# Designing a minibinder against a putative dCTPase

Our target was a putative dCTPase, or possibly one domain of it. The site was a largely helical surface mixing charged and nonpolar side chains, with a tryptophan-rich loop beside it.

Target sequence: MNGQQAQRIEKEAKMSPANDKLTEMYDMQTKLDQRIITERGIAKTVDEWVVGLTIAMESEIDEIRREVSWKWWKNPKPIDQEALQGEVIDMWHFLLSLSRTVGLTPNDIHRIYMEKNAENHARQSGTSEKDGYSLCQK

We began from this 84-residue minibinder: GERERYLTRQVRRRAEAFYRFDSKRHGPEHGLAGYQEIEQAVDAGDPARAIAALARFVRTHLPPDELVFNAADKIVRNLRDDLQ

Backbone model:
Amino acid sequence: MNGQQAQRIEKEAKMSPANDKLTEMYDMQTKLDQRIITERGIAKTVDEWVVGLTIAMESEIDEIRREVSWKWWKNPKPIDQEALQGEVIDMWHFLLSLSRTVGLTPNDIHRIYMEKNAENHARQSGTSEKDGYSLCQK
Amino acid sequence: GERERYLTRQVRRRAEAFYRFDSKRHGPEHGLAGYQEIEQAVDAGDPARAIAALARFVRTHLPPDELVFNAADKIVRNLRDDLQ
Repeated sequence: MNGQQAQRIEKEAKMSPANDKLTEMYDMQTKLDQRIITERGIAKTVDEWVVGLTIAMESEIDEIRREVSWKWWKNPKPIDQEALQGEVIDMWHFLLSLSRTVGLTPNDIHRIYMEKNAENHARQSGTSEKDGYSLCQK
Repeated sequence: GERERYLTRQVRRRAEAFYRFDSKRHGPEHGLAGYQEIEQAVDAGDPARAIAALARFVRTHLPPDELVFNAADKIVRNLRDDLQ
């Protein structure tokens, strides 16, 4: 117990959110969101924010898709790399807003991502303890 | 054919999201008739009719000065372009 507790405390102390890029982006998005909320007098429930933000993200997925030649009934077109990258960054903006809306902090995002990433590697190697639903082509 | 099935499937998915938004704010009866109009067009396999019904839903039920309207309007516009 004491050794595990000390190790956990040391790990938490080493994870400083103050100067990492994720925290910076999260904080800047929070400032933008708060400015818009204040200037427009927005009052929404968490449910309303989640549905609205996910609809916005669906629109952004559509914009990303349109930057590549995905329509099988049309001739291919060259990729505008700058435009494509810009649409992906727009998705990041919505994802940060959504993360804050559902109560994730930058530390939560990092911790949970690392947990899920480790599990995904275990599944790829066949060492996961989760019951396998057949790998679905759905 | 395949394009038309894809387009009607996309309309159905978008309509479900828009109706969910409207229902969370105003209750399930508020947009039900508009949602059913969209479902009927989708079930008929008529993408032009389905997209038009989706557009009416957006204009009628979504709040015009909020992010969700701008996103929904763009989605409808893109679906119209895809039909061409």

All structures and all verdicts on binding came from computation, not experiment. Each round was compared with the parent sequence, the best design up to that point. Substitutions always refer to the binder.

## The binder's first and fourth helices

Round 1, Glu2Gln/Glu66Ile, was predicted to be harmless. It removed a negative charge from each of helices 1 and 4. Neither this variant nor the starting design could be placed reliably on the target, so there were no contacts to compare.

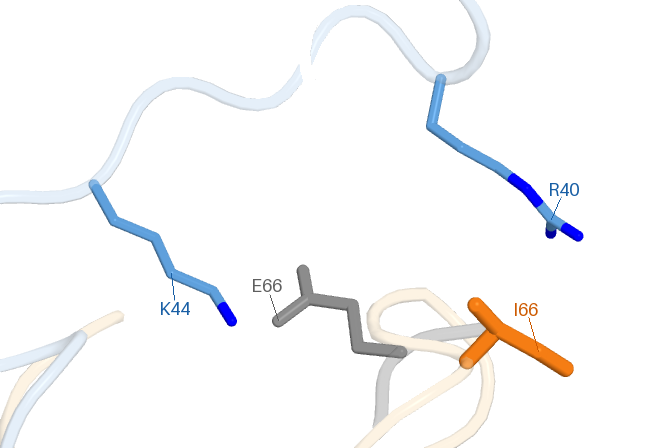
Glu66Ile near target Arg40 and Lys44, with the old side chain gray, the new one orange and target residues blue. Each close-up shows one of several predicted models, with close polar atoms joined by dashes; the text follows the consensus of the predictions, so the two can differ.

In round 2, Arg14Lys/Leu79Gln left predicted binding about the same. Helix 1 kept its positive charge and helix 4 gained a polar amide, but the binder's placement stayed uncertain.

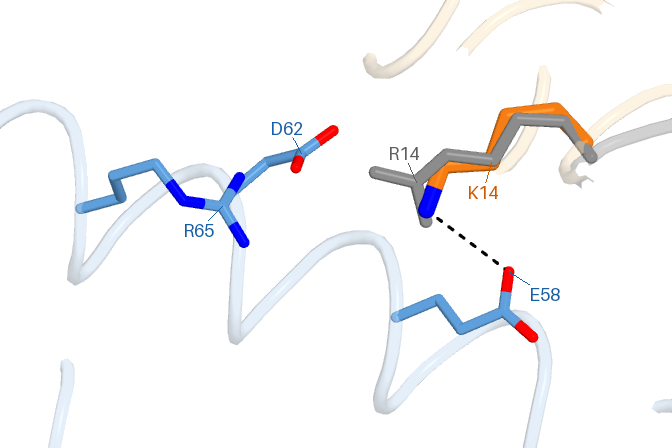
Arg14Lys with target Glu58, Asp62 and Arg65.

Phe21Gln/Val68Leu, in round 3, was predicted to be harmful. Losing an aromatic ring from helix 1 or adding bulk to helix 4 might have been responsible; without a dependable complex, we could not tell.

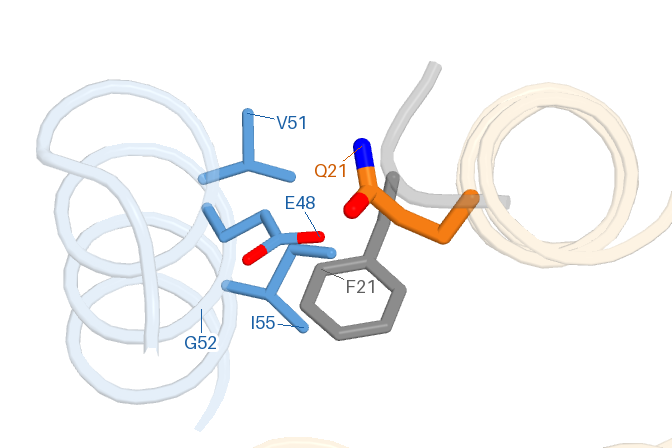
Phe21Gln with target Glu48, Val51, Gly52 and Ile55.

Round 4 brought Arg3Phe/Leu67Met, harmless by the model. An aromatic ring replaced a charge early in helix 1, and position 67 stayed hydrophobic. No clear interface emerged.

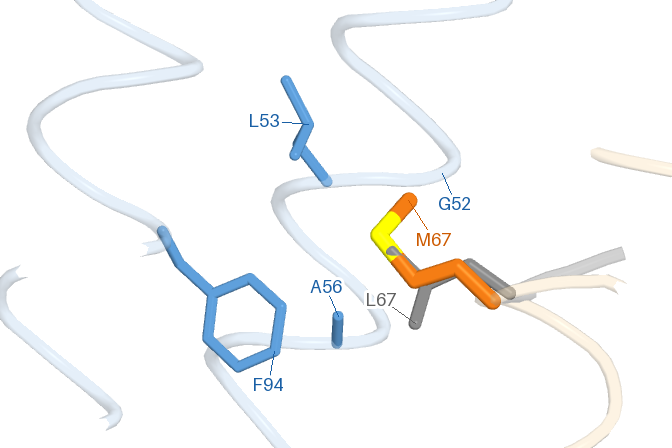
Leu67Met with target Gly52, Leu53, Ala56 and Phe94.

With Arg25Asp/Asp82Lys, round 5 was predicted to bind more weakly. Each helix had a charge reversed, which could turn attraction into repulsion, though no trustworthy contacts showed that.

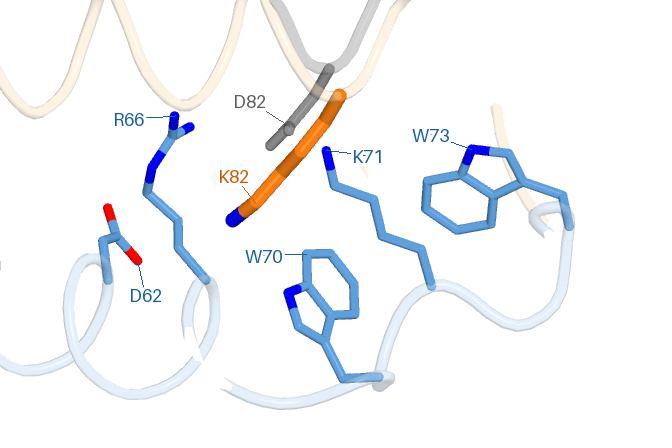
Asp82Lys with target Asp62, Arg66, Trp70, Lys71 and Trp73.

Round 6, Glu2Val/Phe18Ala/Arg25Glu, was less likely to bind, by the model. All three lay in helix 1, and the pose remained unresolved. Both variants with an acid at position 25 had now fared worse, but neither isolated it.

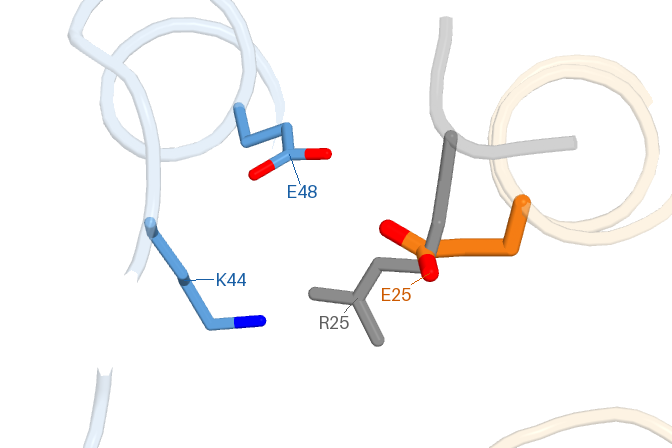
Arg25Glu with target Lys44 and Glu48.

For Phe21Tyr/Lys74Thr/Asp82Val in round 7, the prediction was essentially unchanged. Position 21 kept its ring and helix 4 lost two charges, still without a defined docking position.

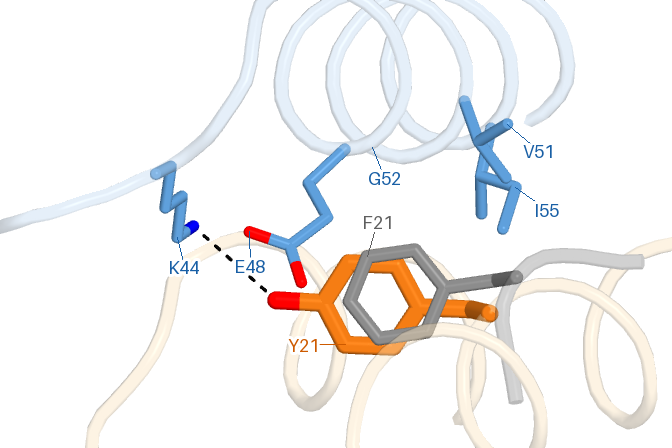
Phe21Tyr with target Lys44, Glu48, Val51, Gly52 and Ile55.

Val68Asp/Leu79Ile, round 8, was predicted to be harmful. Both residues are less comfortable in a helix than those they replaced, so helix 4 may have suffered. There was no reliable interface to consult.

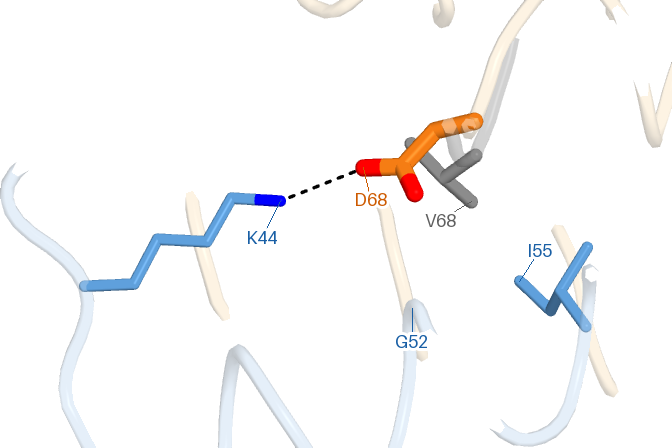
Val68Asp with target Lys44, Gly52 and Ile55.

Round 9 tried Tyr6Arg/Arg14Tyr/Phe21Tyr and was predicted to be neutral. A ring and a positive charge traded places along helix 1, and position 21 gained a hydroxyl. Placement was again uncertain.

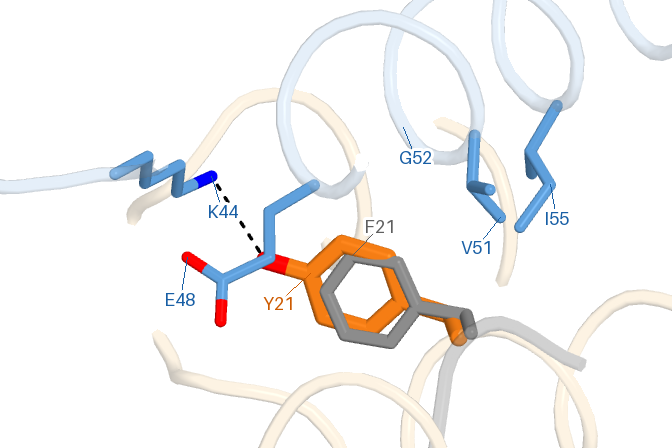
Phe21Tyr alongside target Lys44, Glu48, Val51, Gly52 and Ile55.

In round 10, Ala17Tyr/Asn78Trp was expected to bind more weakly. Each helix received a large ring in place of a small side chain. Crowding was plausible, but no firm pose supported it.

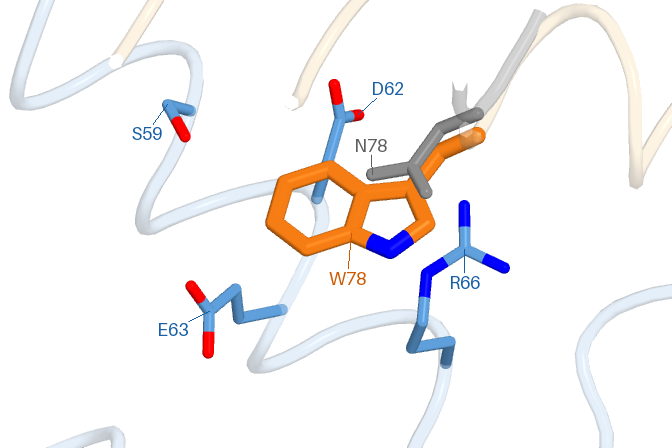
Asn78Trp with target Ser59, Asp62, Glu63 and Arg66.

Arg3Trp/Asn78His/Asp82Ser, in round 11, was predicted to be harmless. Helix 1 gained a large ring while the end of helix 4 stayed polar, and the docking remained unsettled.

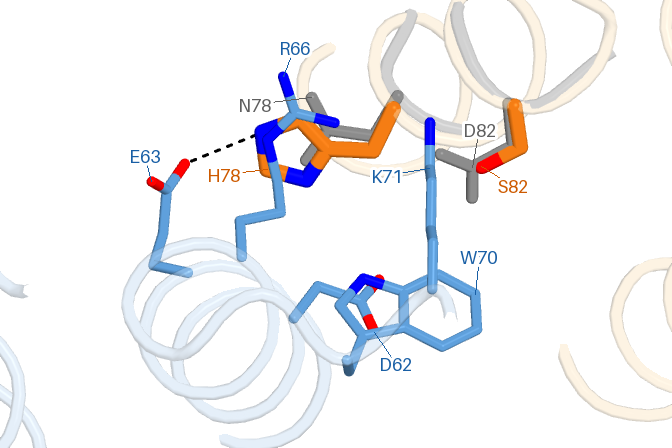
Asn78His and Asp82Ser with target Asp62, Glu63, Arg66, Trp70 and Lys71.

Round 12, Arg3Leu/Leu67Val, made little difference to predicted binding. Helix 1 lost a charge and helix 4 had a hydrophobic side chain shortened, with no convincing complex. The starting design remained the parent sequence.

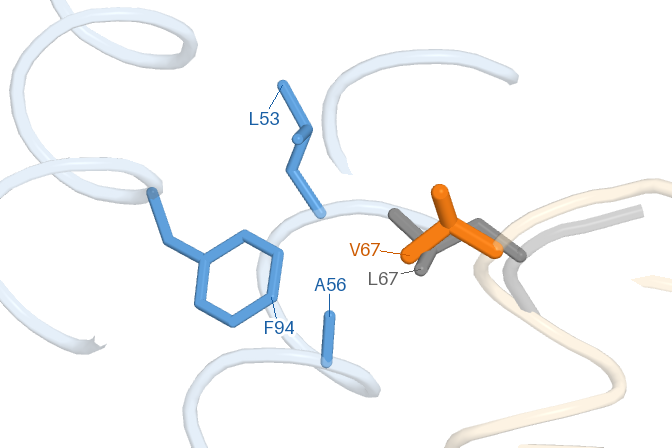
Leu67Val with target Leu53, Ala56 and Phe94.

## The face of helix 1

Round 13, Thr8Leu/Arg14Lys/Lys24Leu, was predicted to bind far more tightly, and all three substitutions were carried forward. For the first time, the binder had a well-defined pose. Leu24 lay against target Asp47 and Val51, and Lys14 formed a salt bridge with target Glu58. Leu8 made no lasting contact, though leucine generally favors a helix more than threonine does.

Arg14Lys had already appeared in round 2 without a gain, which pointed toward the leucines. A nonpolar residue beside Val51 made chemical sense, but no substitution was tested alone.

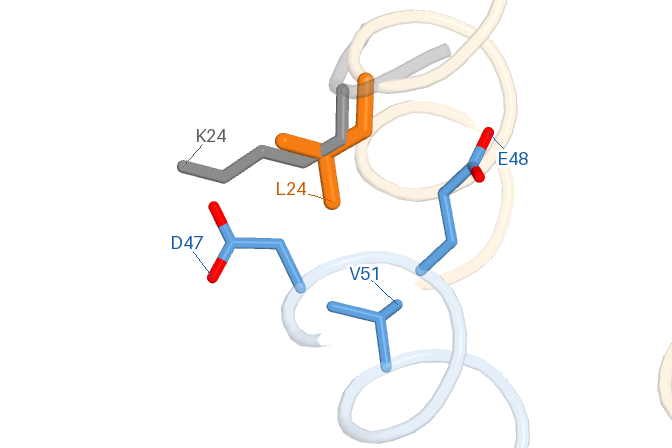
Lys24Leu with target Asp47, Glu48 and Val51.

## Helix 4 and its neighbors

In round 14, Asp65Ala/Asp82Glu was predicted to be very harmful. The pose became uncertain again, and we kept the parent sequence. There, the binder's loop residue Asp65 only grazed target Arg40, whereas Asp82 formed salt bridges with target Arg66 and Lys71 and rested against Trp70.

Glutamate kept the charge, but its extra length may have fitted poorly in this pose. Alternatively, Asp65 may have helped shape the loop leading into helix 4.

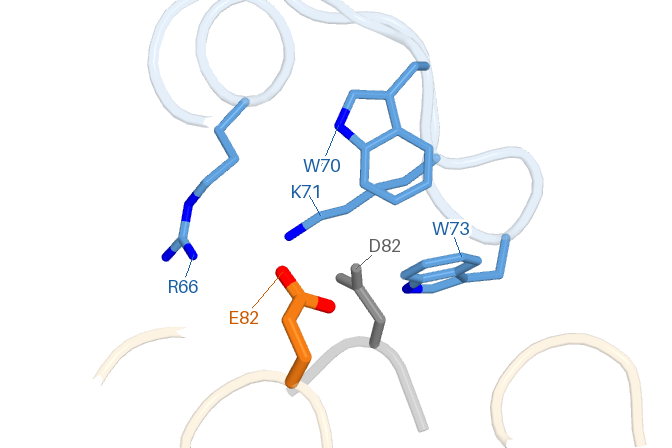
Asp82Glu with target Arg66, Trp70, Lys71 and Trp73.

Lys14Tyr/Lys74Arg, round 15, was much more likely to bind, by the model, and became the parent sequence. Lys74 had simply rested against target Glu63. Arg74 kept that contact, formed salt bridges with Glu60 and Glu63, and both packed against and hydrogen-bonded to Ser59. Its broad guanidinium group probably suited this acidic patch because it can engage several oxygens at once.

At position 14, tyrosine exchanged the salt bridge to target Glu58 for packing against it. Elsewhere, binder Tyr6 gained contact with target Trp73, while binder Asp82 left Trp70. Arginine offered the clearer explanation, although the credit belonged to the pair.

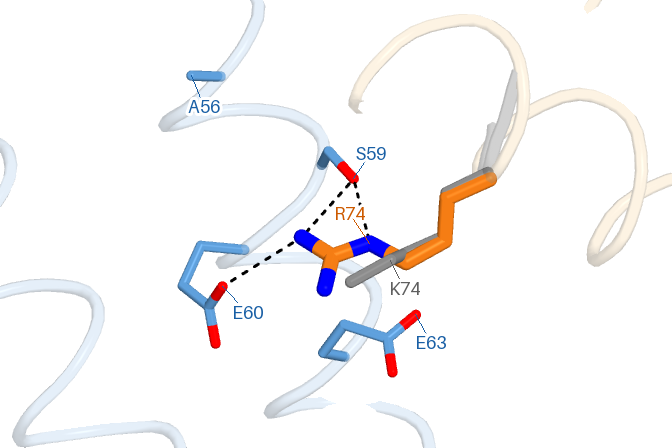
Lys74Arg with target Ala56, Ser59, Glu60 and Glu63.

Round 16, Glu2Met/Leu67Gln, was predicted to bind more weakly and was dropped. Glu2 had packed against target Trp72, which methionine only brushed. Gln67 retained leucine's contacts with target Ala56 and Phe94, but put a polar amide against nonpolar groups, probably at a cost in lost hydration. Binder Arg25 gained contact with target Glu48, evidently without making up the difference.

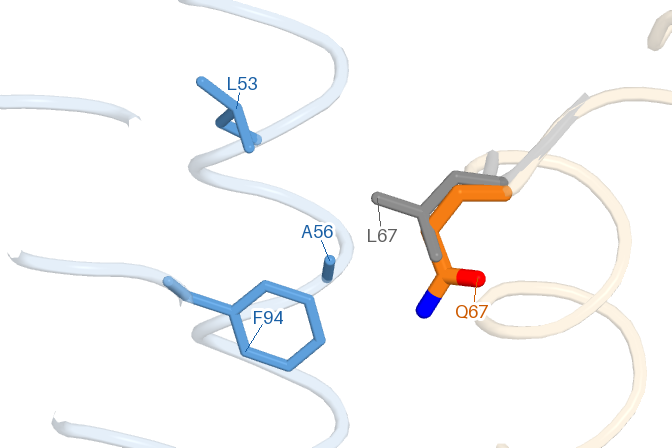
Leu67Gln with target Leu53, Ala56 and Phe94.

## Around the target's Ile55 to Glu63 stretch

Ala17Ser/Ala53Leu, in round 17, was predicted to be helpful, and both were kept. Ser17 preserved alanine's packing on target Ile55 and added a hydrogen bond to Glu58, so a small hydroxyl seemed to suit this boundary between nonpolar and charged surface. Binder position 53, in helix 3, had no persistent target contact before or after; any contribution was presumably indirect.

The surroundings shifted too. Binder Phe21 reached target Ile55, and Arg25 reached Glu48. Binder Asp65 took over the salt bridge to target Lys44 from Glu66 and lost a backbone hydrogen bond to Arg40, while Leu67 left Phe94.

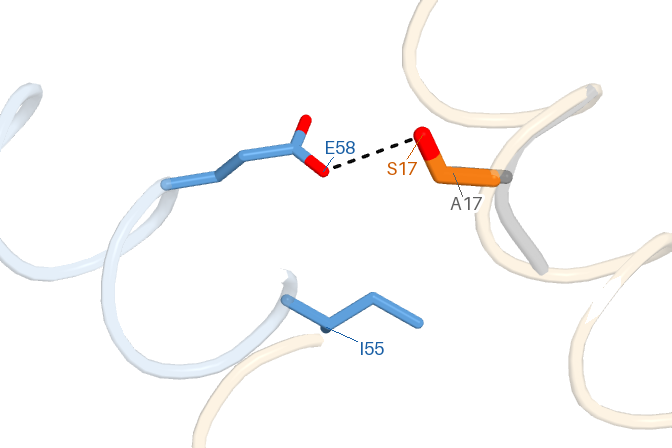
Ala17Ser with target Ile55 and Glu58.

With Arg74Glu/Leu79Ala, round 18 was predicted to bind far more weakly and was discarded. Glu74 still hydrogen-bonded to target Ser59, but the salt bridges were gone and its negative charge sat close to Glu63. Position 79 only skimmed target Arg66 either way, making the charge reversal the likelier cause, though lost packing within the binder was possible.

Binder Tyr6, Phe21 and Leu24 also lost contacts with target Trp73, Ile55 and Glu48, respectively. Binder Glu66 regained Lys44 and Asp82 regained Trp70, apparently to little avail.

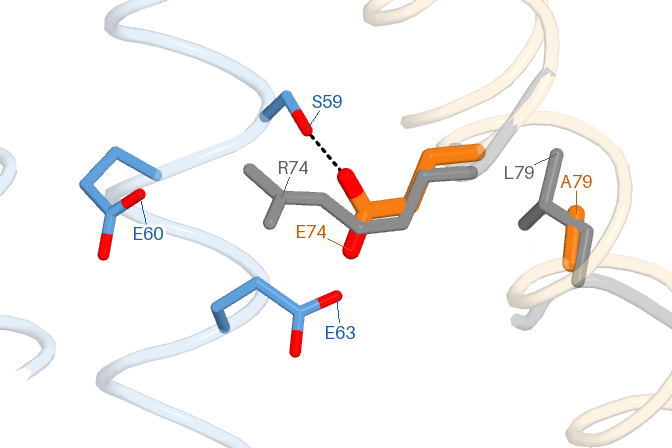
Arg74Glu and Leu79Ala with target Ser59, Glu60 and Glu63.

## The whole interface

The best design came from round 17. It carried Thr8Leu/Arg14Tyr/Ala17Ser/Lys24Leu/Ala53Leu/Lys74Arg, had a confidently modelled interface, and was predicted to bind far more tightly than the starting design.

Its sequence was: GERERYLLRQVRRYAESFYRFDSLRHGPEHGLAGYQEIEQAVDAGDPARAIALLARFVRTHLPPDELVFNAADRIVRNLRDDLQ

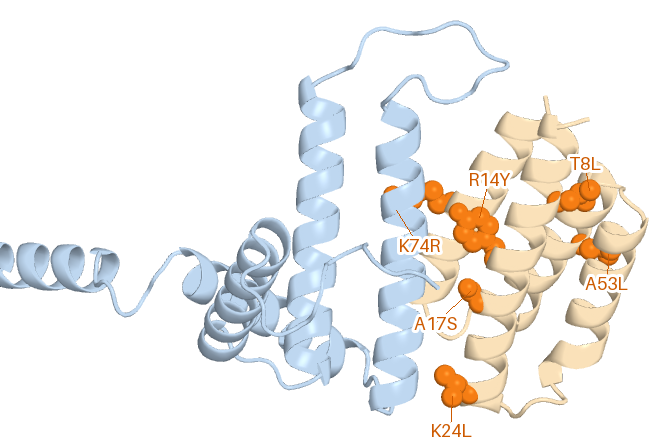
The final complex, with the target pale blue, the binder pale orange and side chains that differ from the start as orange spheres.

So what did this target want? The predictions favored nonpolar side chains over its strip from Val51 to Ala56, supplied by binder Phe18, Phe21, Leu24, Leu67, Val68 and Ala71. At the target's tryptophan loop, binder Tyr6 packed against Trp70, Trp72 and Trp73, with Glu2 and Arg3 alongside.

Around that packing, they favored complementary charges and polar groups. Binder Arg74 met target Glu60 and Glu63, Arg13 and a small Ser17 met Glu58, Arg25 met Glu48, and Asn78 hydrogen-bonded to Asp62 and Glu63. The binder's acids faced the target's bases: Asp65 with Lys44, Glu66 with Arg40, and Asp82 with Arg66 and Lys71.

The predictions argued against acids at binder positions 74 and 25, polar residues at 21, 67 and 68, bulky rings at 17 and 78 together, and changing Asp65 and Asp82 together. Each warning came from combined substitutions, and those for 17, 21, 25, 68 and 78 came from variants with no reliable pose, so they were the most tentative.